Mutating a minibinder against the immunity protein Imm1

The target was the immunity protein Imm1 from a Clostridiaceae bacterium, or possibly one domain of it. Its site comprised several β-strands, rich in nonpolar side chains, and the neighbouring loops. The 65-residue minibinder met this surface mainly through a helix.

Target sequence: MKKMIFDHFGGTDTCSTPEEAEKVFSCTVNGVNSFWISDGQHPVLSILVKDELAYAILFPDEGSAGIQAYADEPPEGDSTVFYINTPAEEIAICNEYVIPKPVAKQIMLEFMETQSLPDFLEWEEL

Starting binder sequence: MEKTTETIDGKEYTVYEFKDGTAVYVDTDEPIVFTVFYNDGTVKVFEKITSKELGYFLQNLAAKN

Modelled complex:
Amino acid sequence: MKKMIFDHFGGTDTCSTPEEAEKVFSCTVNGVNSFWISDGQHPVLSILVKDELAYAILFPDEGSAGIQAYADEPPEGDSTVFYINTPAEEIAICNEYVIPKPVAKQIMLEFMETQSLPDFLEWEEL
Amino acid sequence: MEKTTETIDGKEYTVYEFKDGTAVYVDTDEPIVFTVFYNDGTVKVFEKITSKELGYFLQNLAAKN
Repeated sequence: MKKMIFDHFGGTDTCSTPEEAEKVFSCTVNGVNSFWISDGQHPVLSILVKDELAYAILFPDEGSAGIQAYADEPPEGDSTVFYINTPAEEIAICNEYVIPKPVAKQIMLEFMETQSLPDFLEWEEL
Repeated sequence: MEKTTETIDGKEYTVYEFKDGTAVYVDTDEPIVFTVFYNDGTVKVFEKITSKELGYFLQNLAAKN
């Protein structure tokens, strides 16, 4: 498995195994985190986490606005507030892209193996 | 949010239109530059923006409409 860099609210970690990645992915600051996952270059996987909810978007290169995961069963309501640059800086995400945290974990694990979009859910290019 | 393509004076743009009337024009040749036409008539140009900043800007704007 390739060595991946996880930049998040808790700092920077390097993960080489699924077990290491799962441990880092469980880290939160008051239930929230924002992960940047790469091997030091594009593609970059970005995952926002709030409690049991998440948002996943892949940036294949510097010029891309991103390719985001579609929710199969979105939460009720229009949007969910996540946190991006700090645990206090809010960002609103449309609920049609808000996925369960376990689904985001599966995306993260498959990205570490393939550095590509997992096939088990639908993706939308911005 | 609606996404279209427009050509203006031979230059191609990706255009994102939002429910509140805000429009974001992204230069397809220079995607780290985008122009926002706000519904109050304000126009703002963002330059040397990362793909992260563009993507999350669009998402935040869509969620607030």

All structures and binding outcomes were estimated by computation, and none was measured. Each mutant was made from, and compared with, the best binder so far, called the working design. Mutations were always in the binder.

Mutant 1 changed Lys3 to Asn, Lys52 to Arg and Leu54 to Tyr. Lys3 had hydrogen-bonded to the backbone of target Leu126, Lys52 had touched target Trp36, Phe59 and Ile84, and Leu54 had met target Ala65. After these mutations, the binder was predicted to bind far more loosely. No reliable complex emerged. The shorter Asn may have fallen short of Leu126, or Tyr may have crowded Ala65.

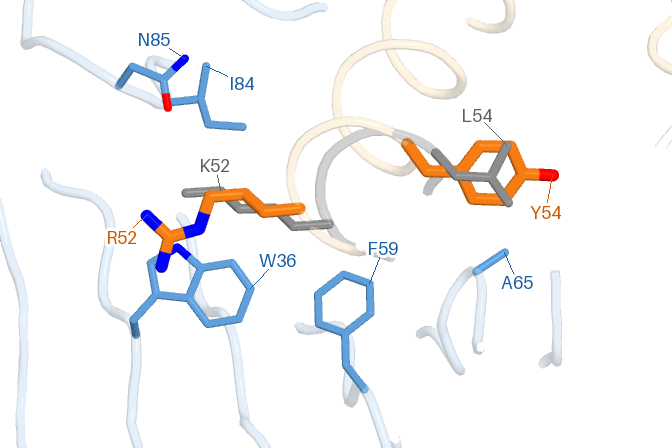
Lys52 to Arg and Leu54 to Tyr, overlaid on the earlier pose near target Trp36, Phe59 and Ala65, with old side chains gray, new ones orange and target residues blue. These views use one predicted model apiece and draw its polar contacts as dashes; a bond that most other predictions lack is treated as absent in the text.

Mutant 2 changed Leu54 to Val, Gln59 to Asn and Ala63 to Asp. Leu54 had touched target Ala65, Gln59 had hydrogen-bonded to target Gln68, and Ala63 had rested against target Ala92, Ile93 and Cys94. In the model, this looked like a much worse binder than the working design. Its placement was uncertain, perhaps because Asp brought a charge against a nonpolar patch.

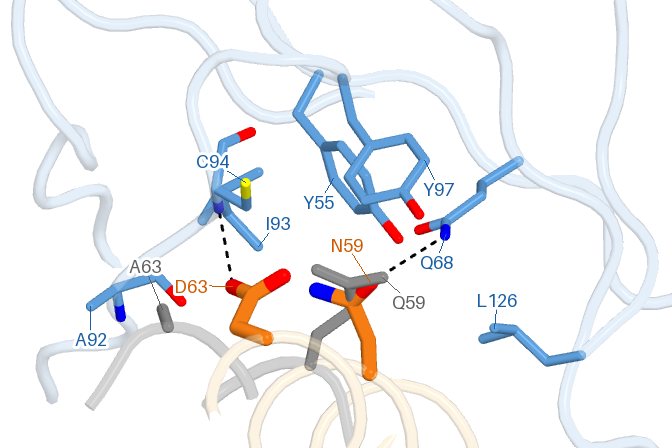
Gln59 to Asn and Ala63 to Asp, with target Gln68, Ala92, Ile93 and Cys94.

Mutant 3 changed Lys3 to Gln, Gly55 to Ala and Tyr56 to His. Lys3 had met target Leu126, and Gly55 had grazed it and Ala65. Tyr56 had hydrogen-bonded to target Ser46 in a pocket lined by Leu48, Tyr55, Ile57, Phe59, Ile84, Ile91 and Ile93. The mutations left the predicted hold far looser, with no dependable pose. The smaller, more polar His probably suited this oily pocket poorly.

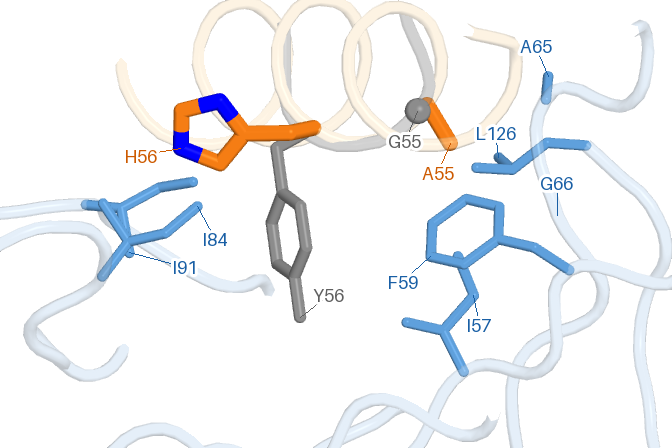
Tyr56 to His and Gly55 to Ala, overlaid on the earlier pose near target Ile57, Phe59 and Ala65.

Mutant 4 changed Tyr56 to Phe and Leu58 to Thr. Tyr56 had filled the pocket, whereas Leu58 had only brushed target Ala65. The binder was then expected to bind much more loosely, and it could not be placed confidently. Phe lacks the hydroxyl that bonded to target Ser46, and β-branched Thr favors helices less than Leu, but this pair could not distinguish those effects.

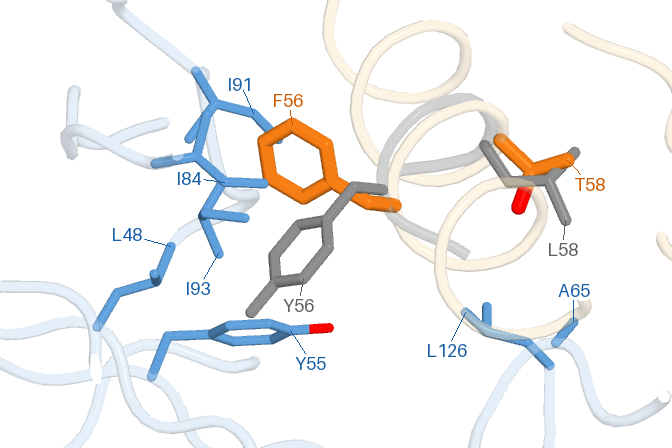
Tyr56 to Phe and Leu58 to Thr, overlaid on the earlier pose near target Leu48, Tyr55 and Ala65.

Mutant 5 changed Tyr56 to Glu, Asn60 to His and Ala63 to Gln. Beyond the Tyr56 pocket, Asn60 had touched target Ile91 and hydrogen-bonded to the backbone of Ala92, with Ala63 alongside. This mutant was modelled as a far worse binder and gave no trustworthy complex. Burying a carboxylate among hydrocarbon side chains is costly, making Glu a plausible cause.

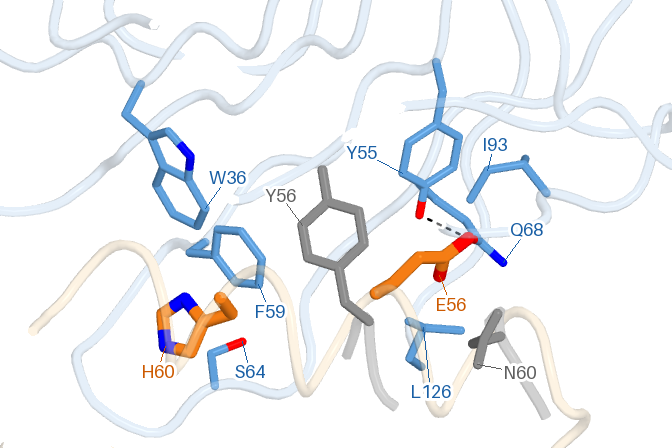
Tyr56 to Glu and Asn60 to His, with target Trp36, Tyr55, Phe59 and Ile93.

Mutant 6 changed Tyr56 to Glu and Ala63 to Ile, replacing the ring in the pocket and the methyl group against target Ala92, Ile93 and Cys94. The computed hold became much looser, and the binding geometry was unresolved. Extra nonpolar bulk at position 63 apparently could not offset the lost ring, and may itself have been too large.

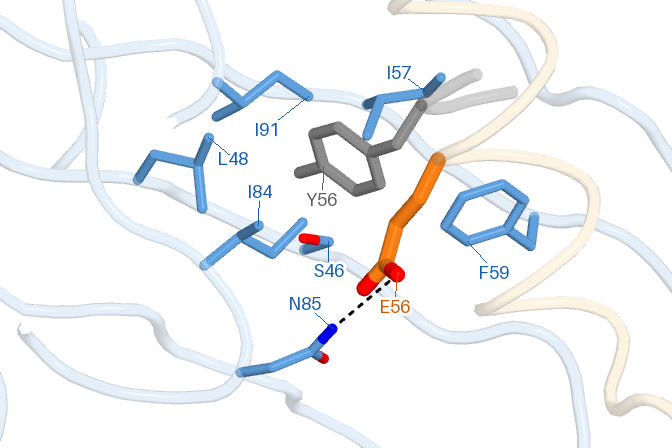
Tyr56 to Glu, with target Ser46, Leu48, Ile57, Phe59 and Ile91.

Mutant 7 changed Ile32 to Lys, Lys52 to Pro and Tyr56 to Leu. Ile32 had grazed target Glu62, while Lys52 and pocket-bound Tyr56 had both touched target Phe59 and Ile84. Afterward, the binder was predicted to bind more loosely, again without a reliable pose. Leu may have underfilled the pocket, and Pro may have disturbed the helix.

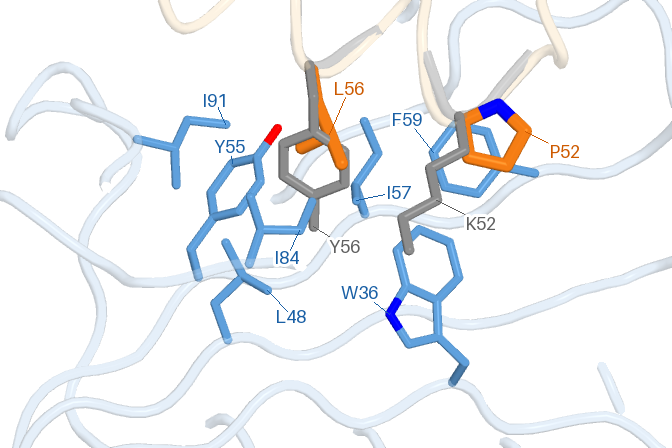
Tyr56 to Leu and Lys52 to Pro, with target Trp36, Leu48, Phe59 and Ile84.

Mutant 8 changed Met1 to Leu and Asn60 to Pro. Met1 had scarcely reached target Leu126, whereas Asn60 had bonded to the backbone of target Ala92. The prediction was of a much worse binder, with no convincing placement. Pro seemed the likelier cause, since it can neither make that hydrogen bond nor sit easily within a helix.

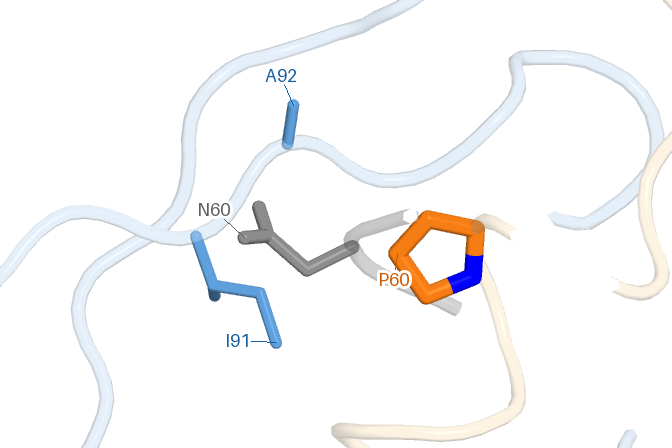
Asn60 to Pro, with target Ile91 and Ala92.

Mutant 9 changed Gln59 to Val and Asn60 to Asp. Gln59 had bonded to target Gln68 and touched Ile93 and Tyr97, while Asn60 had engaged target Ile91 and Ala92. The pair left the predicted hold far tighter and entered the working design. Val59 lay against target Tyr55 and Leu126, Asp60 kept the contacts of Asn, and Tyr56 lost touch with target Ile93. Nonpolar packing by Val may have outweighed the lost hydrogen bond, or Asp may have better accepted one from the backbone of Ala92.

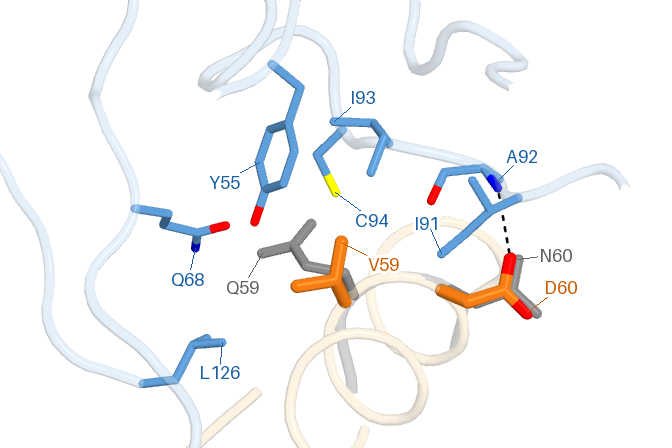
Gln59 to Val and Asn60 to Asp, with target Tyr55, Gln68, Ile91, Ala92 and Leu126.

Mutant 10 changed Tyr16 to Ala, Ser51 to Ala and Val59 to Ala. Tyr16 and Val59 had both touched target Leu126, and Ser51 had hydrogen-bonded to the backbone of target Ser64. The trimmed binder was expected to bind far more loosely and had no well-defined pose. Removing packing surface and a hydroxyl together probably cost too much.

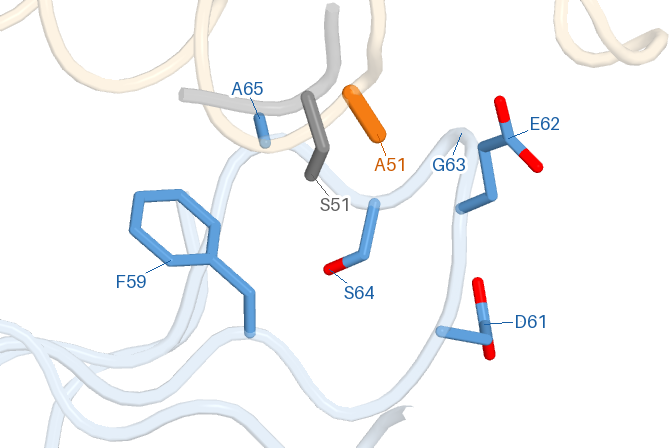
Ser51 to Ala, overlaid on the earlier pose near target Glu62, Gly63 and Ser64.

Mutant 11 changed Lys48 to Asn and Tyr56 to Phe. Lys48 had made no lasting target contact, and Tyr56 had bonded to target Ser46. This looked, in the model, like neither a better nor a worse binder, and the working design stood. Asn48 stayed clear of the target. Phe56 lost Ser46 but kept the nonpolar pocket contacts and added target Trp36. The ring thus seemed more important than the hydroxyl, casting suspicion on Thr58 in mutant 4.

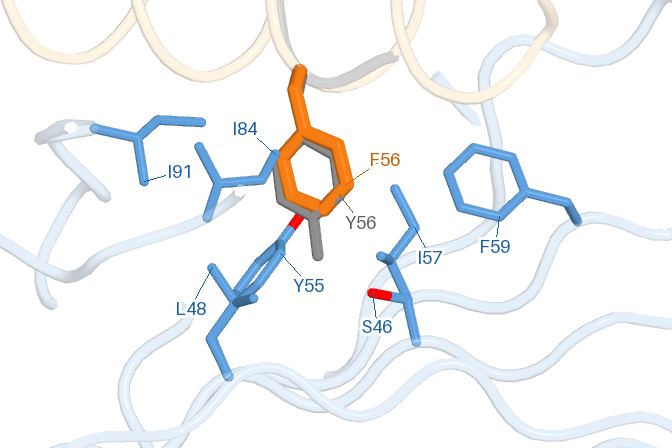
Tyr56 to Phe, with target Ser46, Leu48, Tyr55, Ile57 and Phe59.

Mutant 12 changed Ser51 to Arg, Tyr56 to Trp and Val59 to Gly. Ser51 had met target Glu62 and Ser64, Tyr56 the pocket, and Val59 target Tyr55 and Leu126. The computed hold was left much looser, with no credible complex. Arg and Trp may have been too bulky, while Gly removed packing and probably weakened the helix.

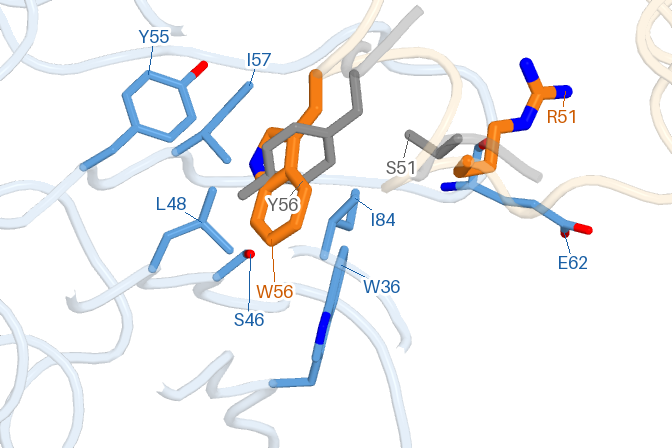
Tyr56 to Trp and Ser51 to Arg, with target Trp36, Ser46, Leu48 and Glu62.

Mutant 13 changed Tyr16 to Pro and Lys64 to Asp. These residues had touched target Leu126 and Ala92, respectively. With both replaced, the binder was predicted to bind far more loosely, and its position was uncertain. Pro removed a ring and may have disrupted the binder's second strand, while Asp lacked the long aliphatic stem of Lys.

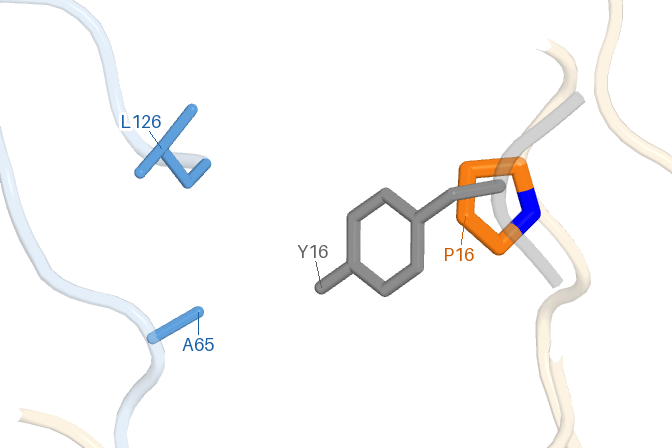
Tyr16 to Pro, overlaid on the earlier pose near target Ala65 and Leu126.

Mutant 14 changed Thr50 to Asn, Val59 to Ile and Lys64 to Gln. Thr50 had lacked a stable target contact, Val59 had touched target Tyr55 and Leu126, and Lys64 target Ala92. The mutant was modelled as a worse binder. Asn50 grazed target Glu62 and Ile59 kept the partners of Val, but Gln64 lost Ala92 and binder Ala63 lost target Cys94. The end of the helix may have been seated less well.

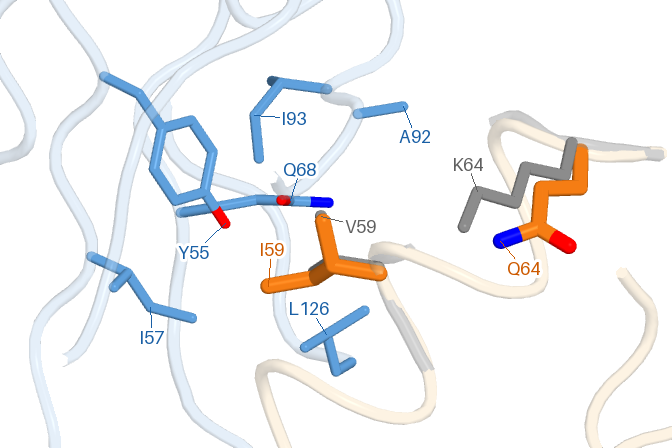
Val59 to Ile and Lys64 to Gln, with target Tyr55, Ala92, Ile93 and Leu126.

Mutant 15 changed Tyr16 to Ser and Asp60 back to Asn. Tyr16 had touched target Leu126, and Asp60 target Ile91 and Ala92. The pair left the predicted hold looser. Ser16 no longer reached the target, Asn60 kept the contacts of Asp, and binder Lys52 gained a hydrogen bond to target Asn85. The missing ring was a plausible cause, although losing the charge of Asp may also have mattered.

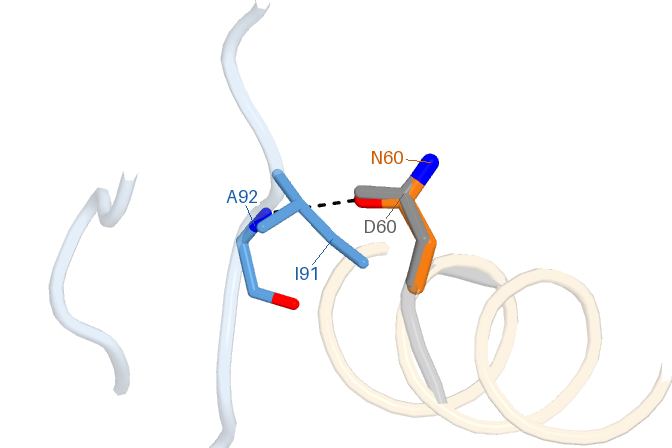
Asp60 to Asn, with target Ile91 and Ala92.

Mutant 16 changed Tyr16 to Trp, Ile49 to Ala and Lys52 to Arg. Tyr16 had touched target Leu126, Ile49 had no persistent target partner, and Lys52 had met target Trp36 and Ile84. The binder was then expected to bind tighter, and all three mutations were carried forward. Trp16 spanned target Ala65 and Leu126, Ala49 stayed away, and Arg52 kept only Trp36. The broader ring of Trp, or guanidinium packing against an aromatic ring, could have helped. Arg52 alone now seemed an unlikely explanation for mutant 1.

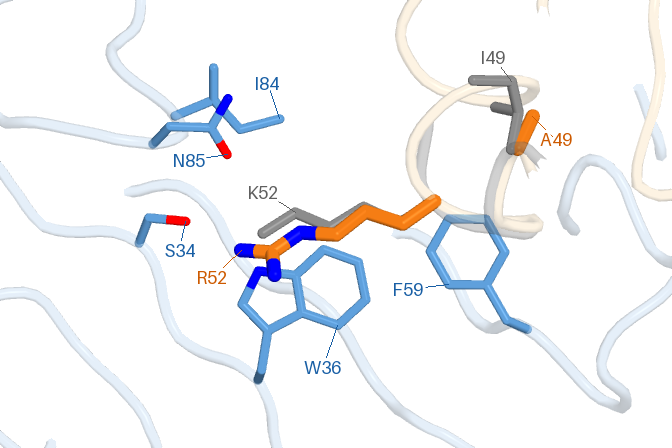
Lys52 to Arg and Ile49 to Ala, with target Trp36, Phe59 and Ile84.

Mutant 17 changed Tyr56 to Phe, Phe57 to Leu and Leu58 to Ile. Tyr56 had occupied the pocket, Phe57 had no regular target contact, and Leu58 had brushed target Ala65. The prediction was of a far worse binder. Phe56 lost target Ser46 and Ile84, Leu57 remained out of contact, and Ile58 grazed target Ala65 and Leu126. Since Phe56 had been tolerated in mutant 11, its altered neighbours may have upset the binder's own packing.

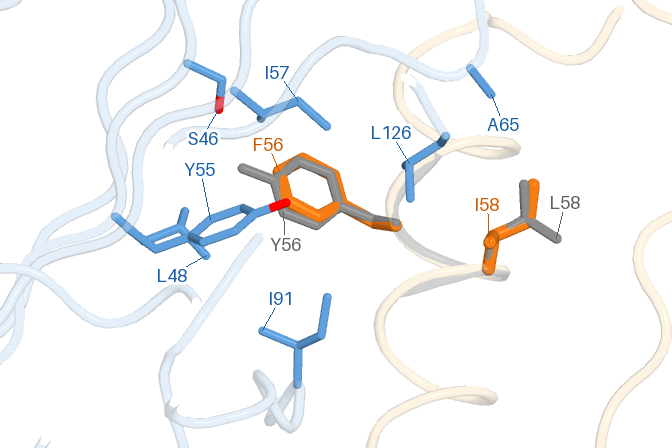
Tyr56 to Phe and Leu58 to Ile, with target Ser46, Leu48, Ala65 and Leu126.

Mutant 18 changed Ile32 to Ser and Ala62 to Glu. Ile32 no longer had a consistent target contact, and Ala62 had only skimmed target Cys94. The mutations left the computed hold tighter and joined the working design. Ser32 stayed off the target, Glu62 lay against Cys94, and the backbone of binder Ser51 gained a hydrogen bond to target Glu62. The longer side chain at position 62 may have helped, though these contacts did not reveal what Ser32 contributed.

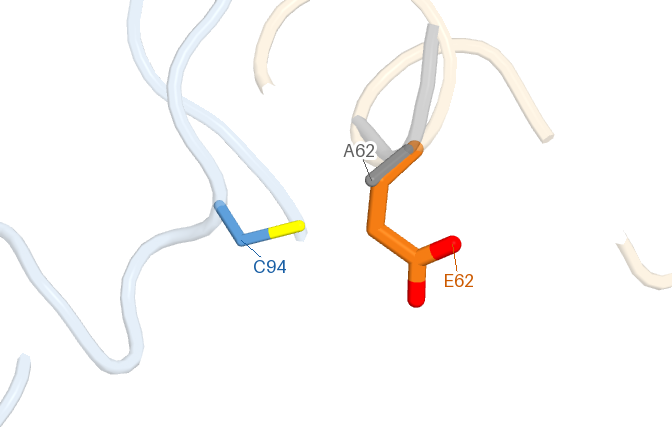
Ala62 to Glu, with target Cys94.

Mutant 19 changed Met1 to Arg and Tyr56 to Arg. Met1 had grazed target Leu126, and Tyr56 had filled the pocket. Afterward, the binder was predicted to bind much more loosely. Arg1 and Arg56 formed salt bridges with target Glu124 and Glu89, respectively. However, Arg56 kept only Ile84 and Ile91 of the target's pocket, and binder Ser51 lost its new backbone bond. The salt bridges apparently could not replace a buried ring.

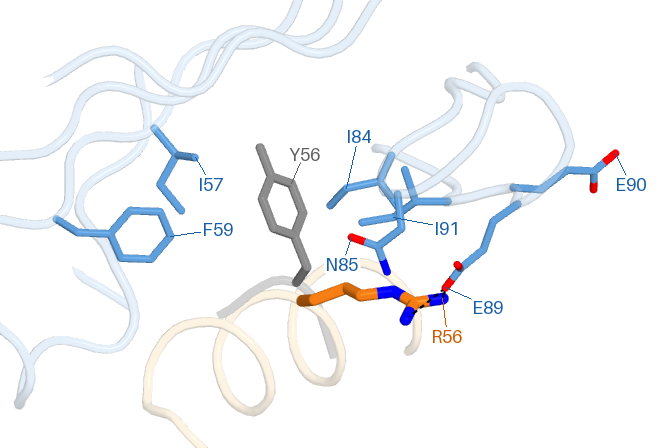
Tyr56 to Arg, with target Phe59, Ile84, Glu89 and Ile91.

The best design was mutant 18, which combined the mutations of mutants 9, 16 and 18. It had a confidently modelled interface and was predicted to bind far tighter than the starting binder.

Final binder sequence: MEKTTETIDGKEYTVWEFKDGTAVYVDTDEPSVFTVFYNDGTVKVFEKATSRELGYFLVDLEAKN

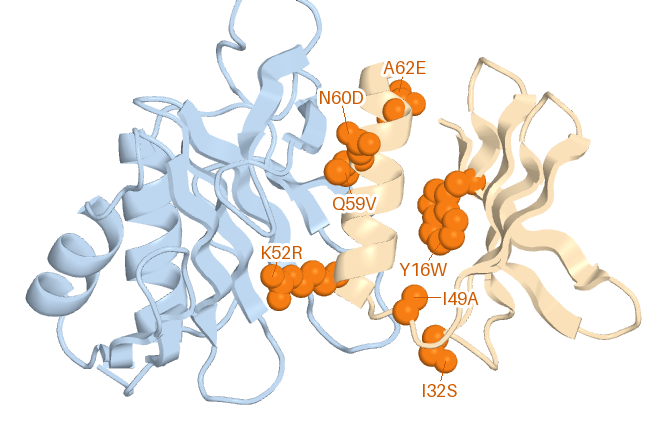
The final complex, with the target pale blue, the binder pale orange and side chains that differ from the start as orange spheres.

For this target, the predictions favored an aromatic ring at binder position 56, in the pocket around target Leu48, Tyr55, Ile57 and Phe59. Tyr was retained and Phe was tolerated in one background. They also favored nonpolar cover for target Leu126, supplied by a large ring at position 16 and by Val59, which finally touched target Ile93 as well. Binder Lys3, Ser51 and Asp60 provided hydrogen bonds to the target backbone. Around these, binder Arg52 met target Trp36, Leu54 met Ala65, and Glu62, a small Ala63 and Lys64 covered the target strand from Ala92 to Cys94.

The predictions disfavored mutants with charged or nonaromatic residues at position 56, small residues at position 16, Pro in a helix or strand, or β-branched replacements for Leu58. Because every mutant combined several mutations, these preferences remained inferences about the individual positions.